# Nanobody substitutions against a STAS/SEC14 domain-containing protein

The target is a STAS/SEC14 domain-containing protein from unclassified Betaproteobacteria.

Target sequence: MTFDLVWRKRGLVIHFKGVVDGKTLLSATYAVQSDKRFDELLYMVADYTDCSEFSASGIDLDQTIAMTIASSLTNAKFRLARVSTNPQVIAAADGYAAMPLNAFTVHTFPTLETAFEWLGVENL

Starting nanobody, numbered sequentially along the chain: QVQLVESGGGLVQAGGSLRLSCAASGSTGRIVIMGWYRQAPGKQRELVAAIRGETKKAYADSVKGRFTLSRDNAKNTVYLQMNSLKPEDTAVYYCNVFSLDLYWGQGTQVTVSS

Modelled complex:
Amino acid sequence: MTFDLVWRKRGLVIHFKGVVDGKTLLSATYAVQSDKRFDELLYMVADYTDCSEFSASGIDLDQTIAMTIASSLTNAKFRLARVSTNPQVIAAADGYAAMPLNAFTVHTFPTLETAFEWLGVENL
Amino acid sequence: QVQLVESGGGLVQAGGSLRLSCAASGSTGRIVIMGWYRQAPGKQRELVAAIRGETKKAYADSVKGRFTLSRDNAKNTVYLQMNSLKPEDTAVYYCNVFSLDLYWGQGTQVTVSS
């Protein structure tokens, strides 16, 4: 398994590990969004700190972003923090900025500490 | 494996109506989201309407009040009722299903003449 989920009261942290490709992103998205707790989330943290390679691109990445945006339309207060210093992961955030129908806020941070500070919640 | 069967597209005069349908079959698992996207020539594919679970619906601002999405869970089928159609609605409409994987239909052309 190339990701771990850490559920909090109204939050979720996803820890990606190793190689993250389009299939990994879709699997993580399905695991999160099929869970009953998803509809009550206020925030999610996508942590890529332990990601050694990010190879999600093209159609797979665009589809994952579109599904995340579509699912978040049911919760307008939802915020997504992405944690990475990997240029490929950082560049993938452009897909969220390009979506005109997003109902939530997405930002990328270099560390978990800065991500939790932005979210206003306690660190792990 | 999920198979999607789309129907209902065509040519219609501005102000008219069309109803699109999309039936999902096969090894669907838990379907998280069903919906419709569209792509006009020279534009990016955009979300038109989606339903999450049984009741949570979202619509693009450009179609709110004119388009209605409904779902028949017994048939794993979604319907998009498109009323008060405008030339700007002309596009290829794609059914989309998110379950264990992400599935797209082949697309159906909707053409709205002025």

All structures and binding outcomes here are computed predictions, and none has been measured experimentally.

## CDR3 and the target helices

Problem: In CDR3, the binder's L102 rests against target L26, Q63 and M67. What does L102->I do?

Solution: The substitution is expected to enhance affinity greatly, and this mutant becomes the parent. I102 touches the same target residues, while binder Y37 loses contact with target A66. The contacts do not explain the gain, though isoleucine, which branches closer to the backbone, may fit this site better.

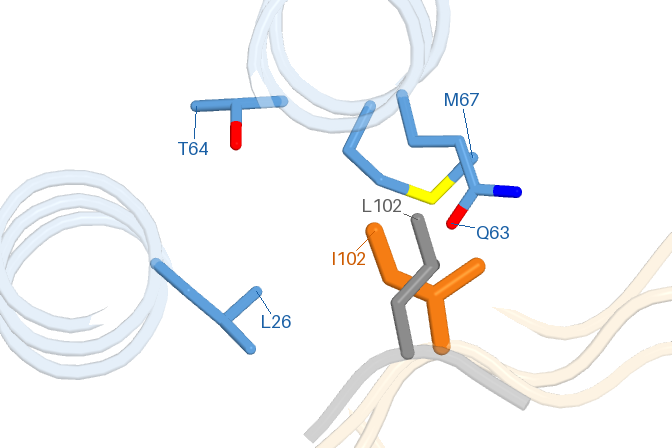
L102->I beside target L26, Q63, T64 and M67, with the old side chain gray, the new one orange and target residues blue. Here and below, any dashes link polar atoms that lie close in one sampled model; only those that persist from model to model count as bonds in the text.

Problem: The ring of binder F98, also in CDR3, meets target L26, T29, Y30 and M67. How does the small, polar replacement F98->S fare?

Solution: It is expected to reduce affinity sharply, so the parent stays. The mutant cannot be placed reliably on the target. Serine probably leaves a gap where the ring bridges two helices.

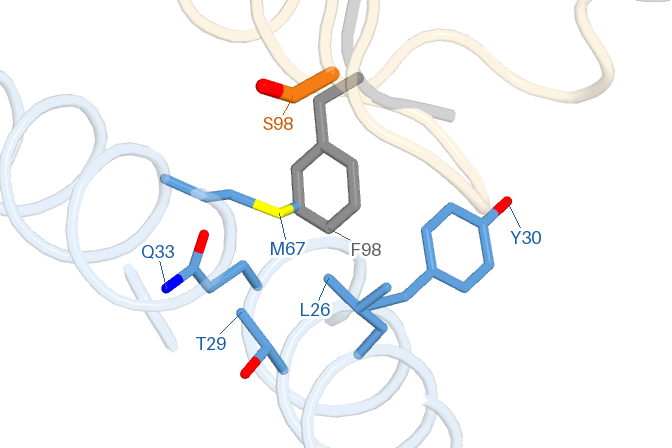
F98->S among target L26, T29, Y30, Q33 and M67.

Problem: The binder's neighboring S99 only grazes target Y30. What follows from S99->L?

Solution: This mutant is expected to have much lower affinity, and serine is kept. No dependable binding arrangement emerges. Such a light contact does not explain the loss, but leucine might crowd or reshape the loop beside binder F98.

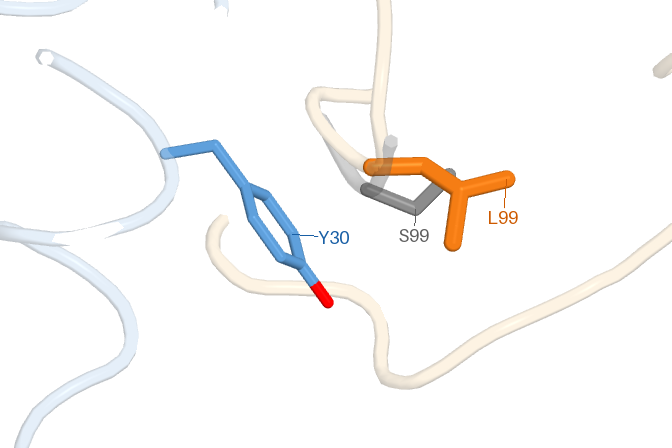
S99->L next to target Y30.

Problem: F98->K puts a long, positive side chain where the binder's ring touches target L26, T29, Y30 and M67. What is the effect?

Solution: Lysine is expected to reduce affinity greatly, and F98 remains. The prediction finds no convincing complex. A flexible chain probably replaces a flat ring poorly, and burying its charge would be costly.

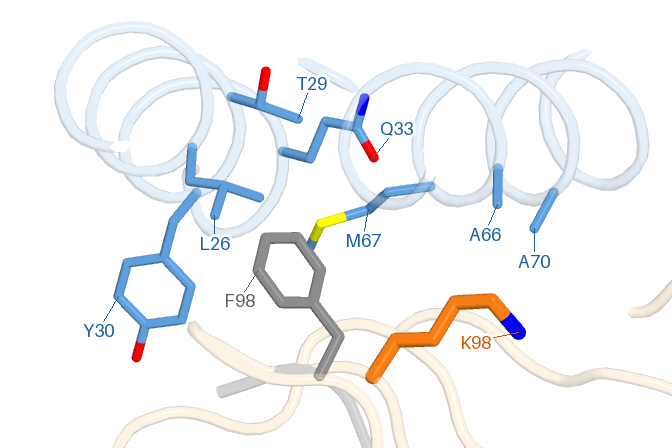
F98->K with target residues including L26, T29, Y30 and M67.

Problem: Binder I102 lies against target L26, Q63 and M67. What happens when I102->W enlarges it?

Solution: A large reduction in affinity is expected, so isoleucine stays. The mutant's position on the target is uncertain. Since even leucine and isoleucine differ markedly here, the site seems selective about shape, and tryptophan may be too bulky.

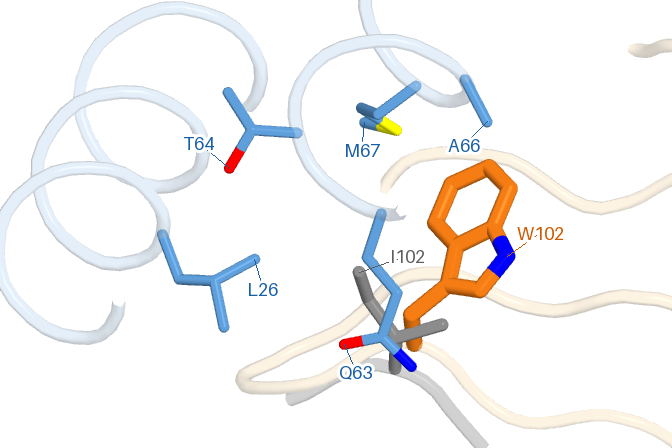
I102->W beside target L26, Q63, T64, A66 and M67.

## Charged contacts in CDR2 and nonpolar contacts in CDR3

Problem: In CDR2, binder K56 touches target T74 and forms a salt bridge with target D39. Does K56->R, which keeps the charge, make a difference?

Solution: It is expected to enhance affinity, and the mutant, carrying both I102 and R56, becomes the parent. R56 forms salt bridges with target D39 and E40 and a hydrogen bond to the D39 backbone. Binder R52 also gains contact with target S71. Arginine's broad guanidinium group can donate hydrogen bonds in several directions, which probably suits this acidic patch.

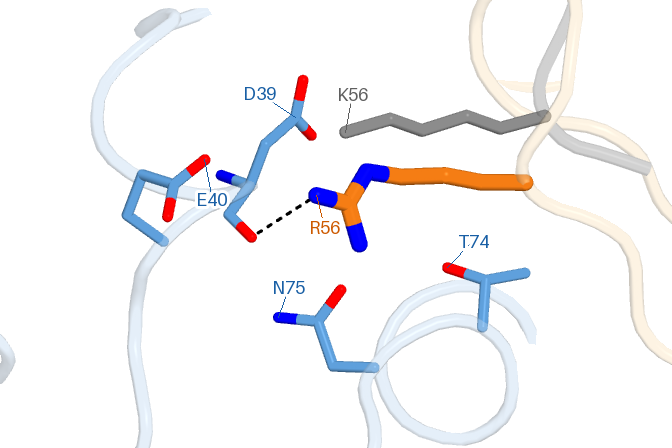
K56->R near target D39, E40, T74 and N75.

Problem: Binder R52, in CDR2, hydrogen-bonds to the backbone of target Q33, pairs with target D39 and lies against target F38, S71 and T74. What does R52->K do?

Solution: The substitution is expected to reduce affinity greatly and is dropped. K52 keeps the backbone bond and salt bridge and adds a hydrogen bond to target S71, but loses arginine's packing. Binder R56 also loses its bond to the target D39 backbone. Charge alone appears insufficient at position 52.

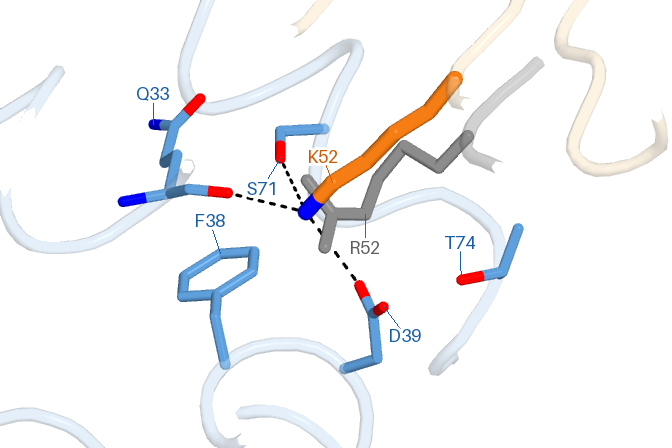
R52->K among target Q33, F38, D39, S71 and T74.

Problem: Binder F98 contacts target L26, T29, Y30 and M67. How does this surface take to the acidic substitution F98->D?

Solution: Affinity is expected to fall steeply, leaving the parent unchanged. No trustworthy complex is predicted. Like serine and lysine, aspartate probably cannot supply the nonpolar surface this site favors.

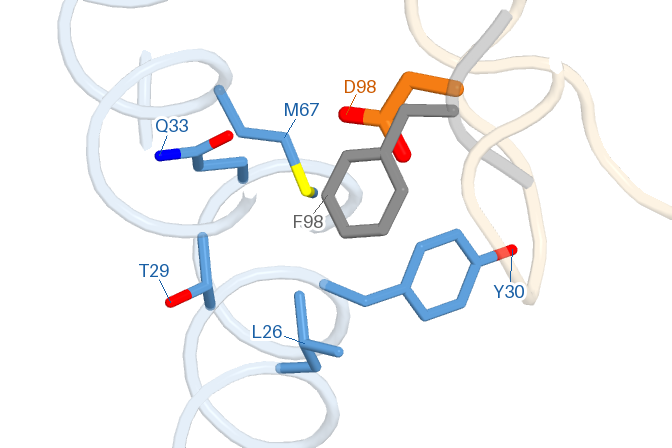
F98->D beside target L26, T29, Y30, Q33 and M67.

Problem: R52->L makes the binder nonpolar where arginine engages target Q33, F38, D39, S71 and T74. What results?

Solution: Leucine is expected to reduce affinity severely, so R52 is retained. The mutant has no well-defined placement. Its shorter side chain can form neither the salt bridge nor the hydrogen bond, which likely contributes to the loss.

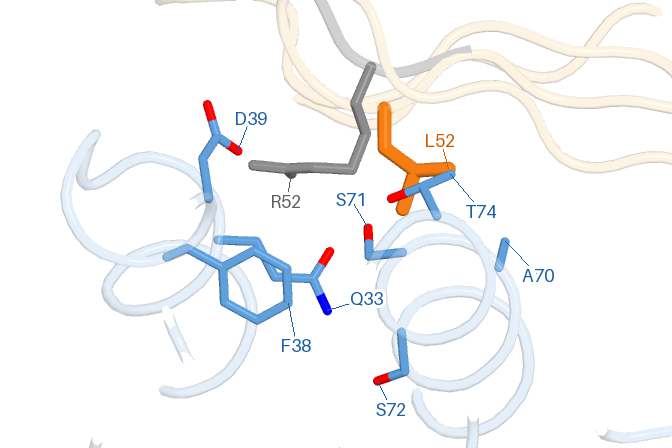
R52->L, overlaid on the parent's pose, with target residues including Q33, F38, D39, S71 and T74.

Problem: In CDR3, binder L100 leans on target Y30. What does an aromatic ring do here, in L100->F?

Solution: Affinity is expected to stay about the same, and the parent keeps leucine. F100 still touches target Y30, while binder R56 loses its hydrogen bond to the target D39 backbone. Either hydrophobic side chain seems adequate at position 100.

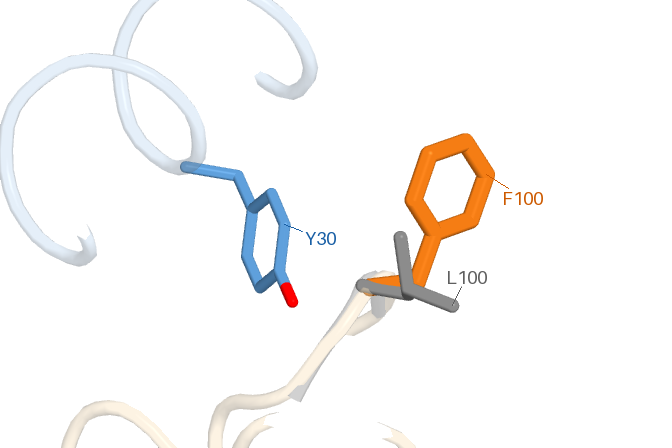
L100->F next to target Y30.

Problem: Binder A50, in CDR2, makes only faint contact with target A70 and T74. What comes of removing its methyl group with A50->G?

Solution: This is expected to reduce affinity, so alanine stays. G50 has no consistent target contact. Binder Y37 and R56 gain contact with target M67 and T74, respectively, but the hydrogen bonds from binder R56 to the target D39 backbone and from binder W104 to target Q63 disappear. Glycine may loosen the support for CDR2.

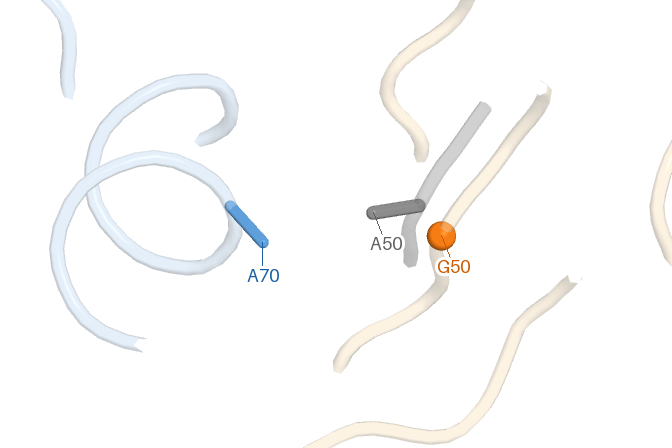
A50->G near target A70.

Problem: Binder R52 reaches target Q33, F38, D39, S71 and T74. How does the branched side chain of R52->I compare?

Solution: It is expected to reduce affinity greatly and is not adopted. The prediction leaves the binding mode unresolved. As with leucine, the likely cause is the loss of arginine's reach and polar bonds together.

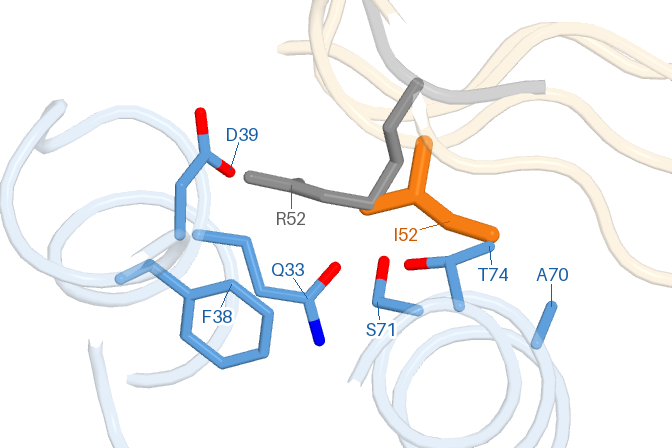
R52->I, overlaid on the parent's pose, with target Q33, F38, D39, A70, S71 and T74.

## CDR1 and the neighboring loops

Problem: In CDR1, binder R30 bonds through its backbone to target Y30, while its side chain touches target S34 and hydrogen-bonds to that residue's backbone. What does R30->Y change?

Solution: Tyrosine is expected to reduce affinity, and the parent stands. The binder's new Y30 keeps the backbone bond to target Y30 and still touches target S34, but no longer hydrogen-bonds to it. That bond may help seat the nanobody, since binder R52, R56 and W104 also lose interactions.

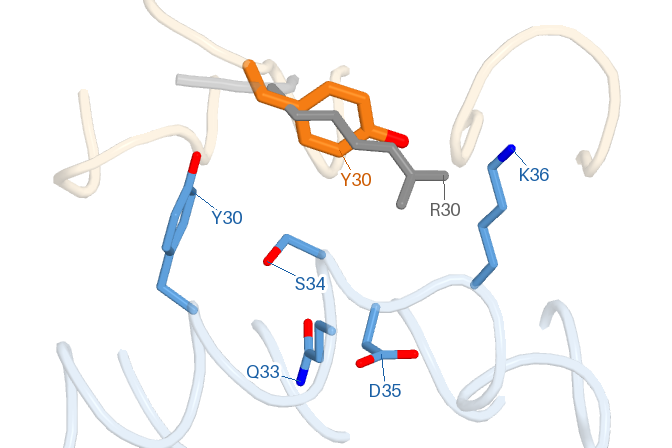
R30->Y beside target Y30, Q33, S34, D35 and K36.

Problem: I102->R brings a charge to the binder position that touches target L26, Q63 and M67. How does the mutant fare?

Solution: Its affinity is expected to be far lower, so I102 remains. R102 forms a salt bridge with target D60 and still meets Q63, but leaves L26 and M67. The new ion pair apparently cannot make up for the lost hydrophobic fit.

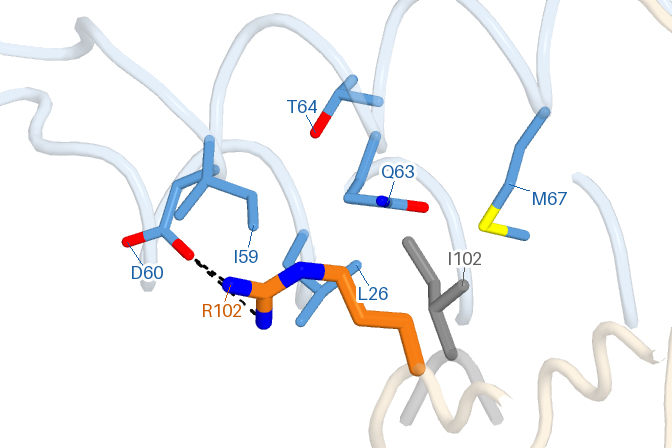
I102->R with target residues including L26, D60, Q63 and M67.

Problem: What happens when R52->S puts a small hydroxyl side chain in place of the binder arginine that contacts target Q33, F38, D39, S71 and T74?

Solution: The substitution is expected to reduce affinity sharply and is set aside. S52 hydrogen-bonds to target Q33 but makes none of arginine's other contacts. The nanobody shifts, with its I33 moving from target A70 and S71 to M67. This suggests that R52 helps fix the binder's orientation.

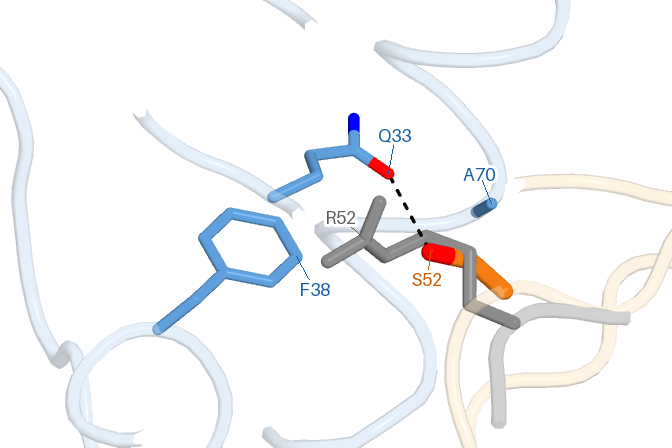
R52->S near target Q33, F38 and A70, with the parent overlaid on the mutant's pose.

Problem: Binder V32, in CDR1, sits against target Y30, Q33 and S34. What does the extra carbon of V32->L do?

Solution: It is expected to reduce affinity greatly, and valine is kept. L32 touches the same residues, but binder R52 loses target S71, and binder R56 loses its bonds to target E40 and the D39 backbone. The longer side chain may nudge CDR2 out of its preferred position.

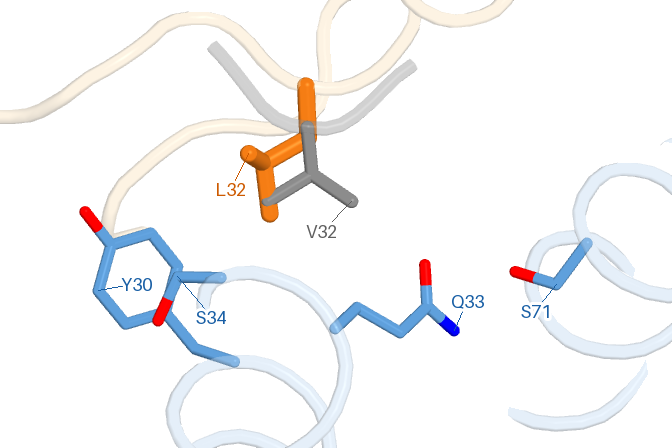
V32->L among target Y30, Q33, S34 and S71.

Problem: Binder K57, in CDR2, just brushes target T74. What is the effect of neutralizing it with K57->Q?

Solution: A large reduction in affinity is expected, so lysine stays. Q57 touches the target just as lightly, so its own contacts do not explain the result. Binder I33 and R52 both lose target S71, hinting at an indirect effect on the loop. Positive charge might also help at a distance from target D39 and E40.

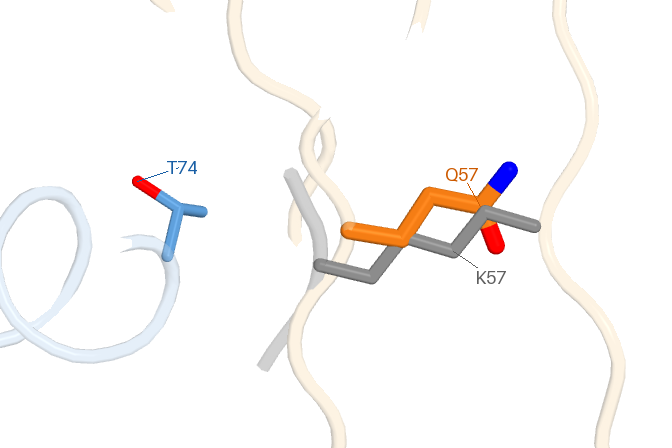
K57->Q next to target T74.

Problem: Binder R30 bonds to target Y30 through its backbone and engages target S34 through its side chain. What if R30->G removes that side chain?

Solution: Glycine is expected to reduce affinity and is not carried forward. The backbone bond survives, but the interactions with target S34 vanish. Both this and the tyrosine mutant lack the hydrogen bond to S34, which suggests that it contributes.

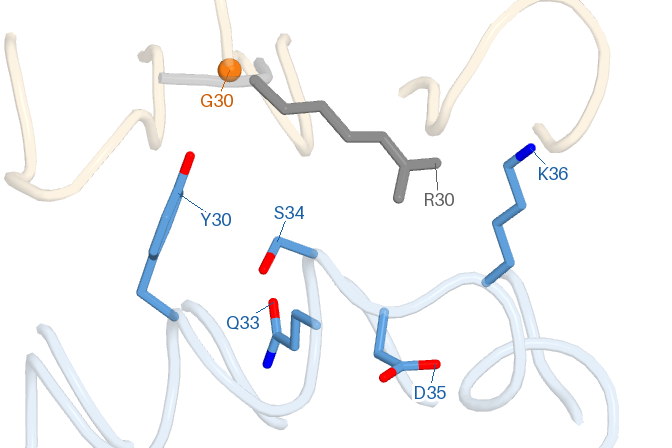
R30->G beside target Y30, Q33, S34, D35 and K36.

Problem: F98->W enlarges the binder ring that meets target L26, T29, Y30 and M67. How does the interface respond?

Solution: Tryptophan is expected to reduce affinity greatly, so F98 stays. W98 keeps those contacts and adds target Q33, but binder R56 and W104 lose their hydrogen bonds to the target's D39 backbone and Q63, respectively. The larger ring probably fits at the expense of the surrounding interface.

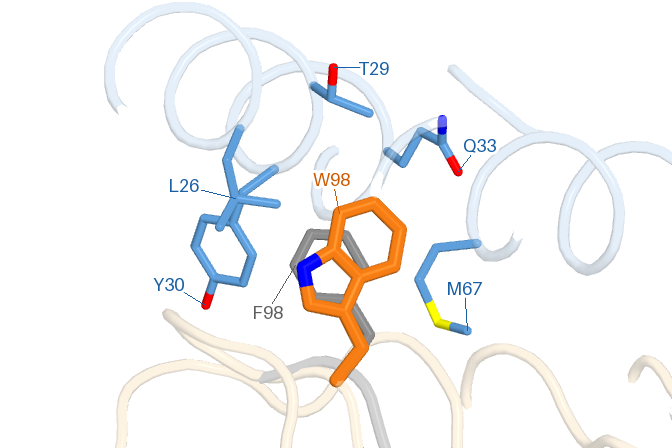
F98->W among target L26, T29, Y30, Q33 and M67.

## The whole interface

The best design combines L102->I and K56->R. Together they are expected to enhance affinity greatly over the starting nanobody, and the interface is predicted with moderate confidence.

Final sequence: QVQLVESGGGLVQAGGSLRLSCAASGSTGRIVIMGWYRQAPGKQRELVAAIRGETRKAYADSVKGRFTLSRDNAKNTVYLQMNSLKPEDTAVYYCNVFSLDIYWGQGTQVTVSS

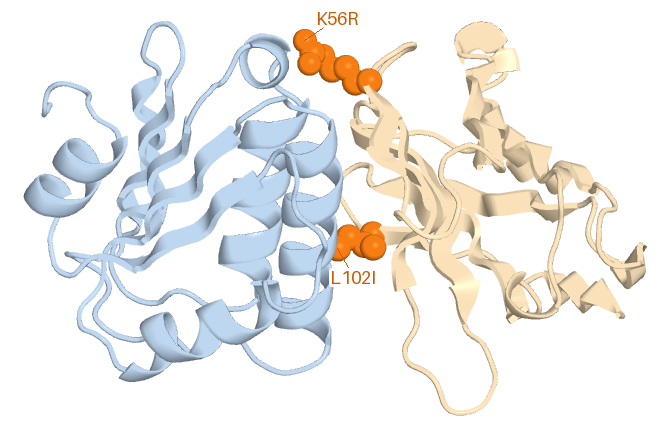
The final complex, with the target pale blue, the binder pale orange and the substituted side chains I102 and R56 as orange spheres.

On the target's helical surface around L26, Y30 and M67, the predictions favor hydrophobic binder side chains of a particular shape: phenylalanine at 98 and isoleucine at 102. Binder position 100 accepts leucine or phenylalanine, while valine is preferred to leucine at 32.

Around target D39 and E40, they favor arginine over lysine at binder positions 52 and 56, where it combines salt bridges, backbone hydrogen bonds and close packing. Arginine is also preferred at binder position 30, beside target S34.

The predictions disfavor tryptophan or charge at binder positions 98 and 102, serine at 98, and every tested replacement of R52. They also argue against treating the binder's A50, K57 and S99 as free to change, since the substitution tried at each is expected to reduce affinity although these residues hardly reach the target.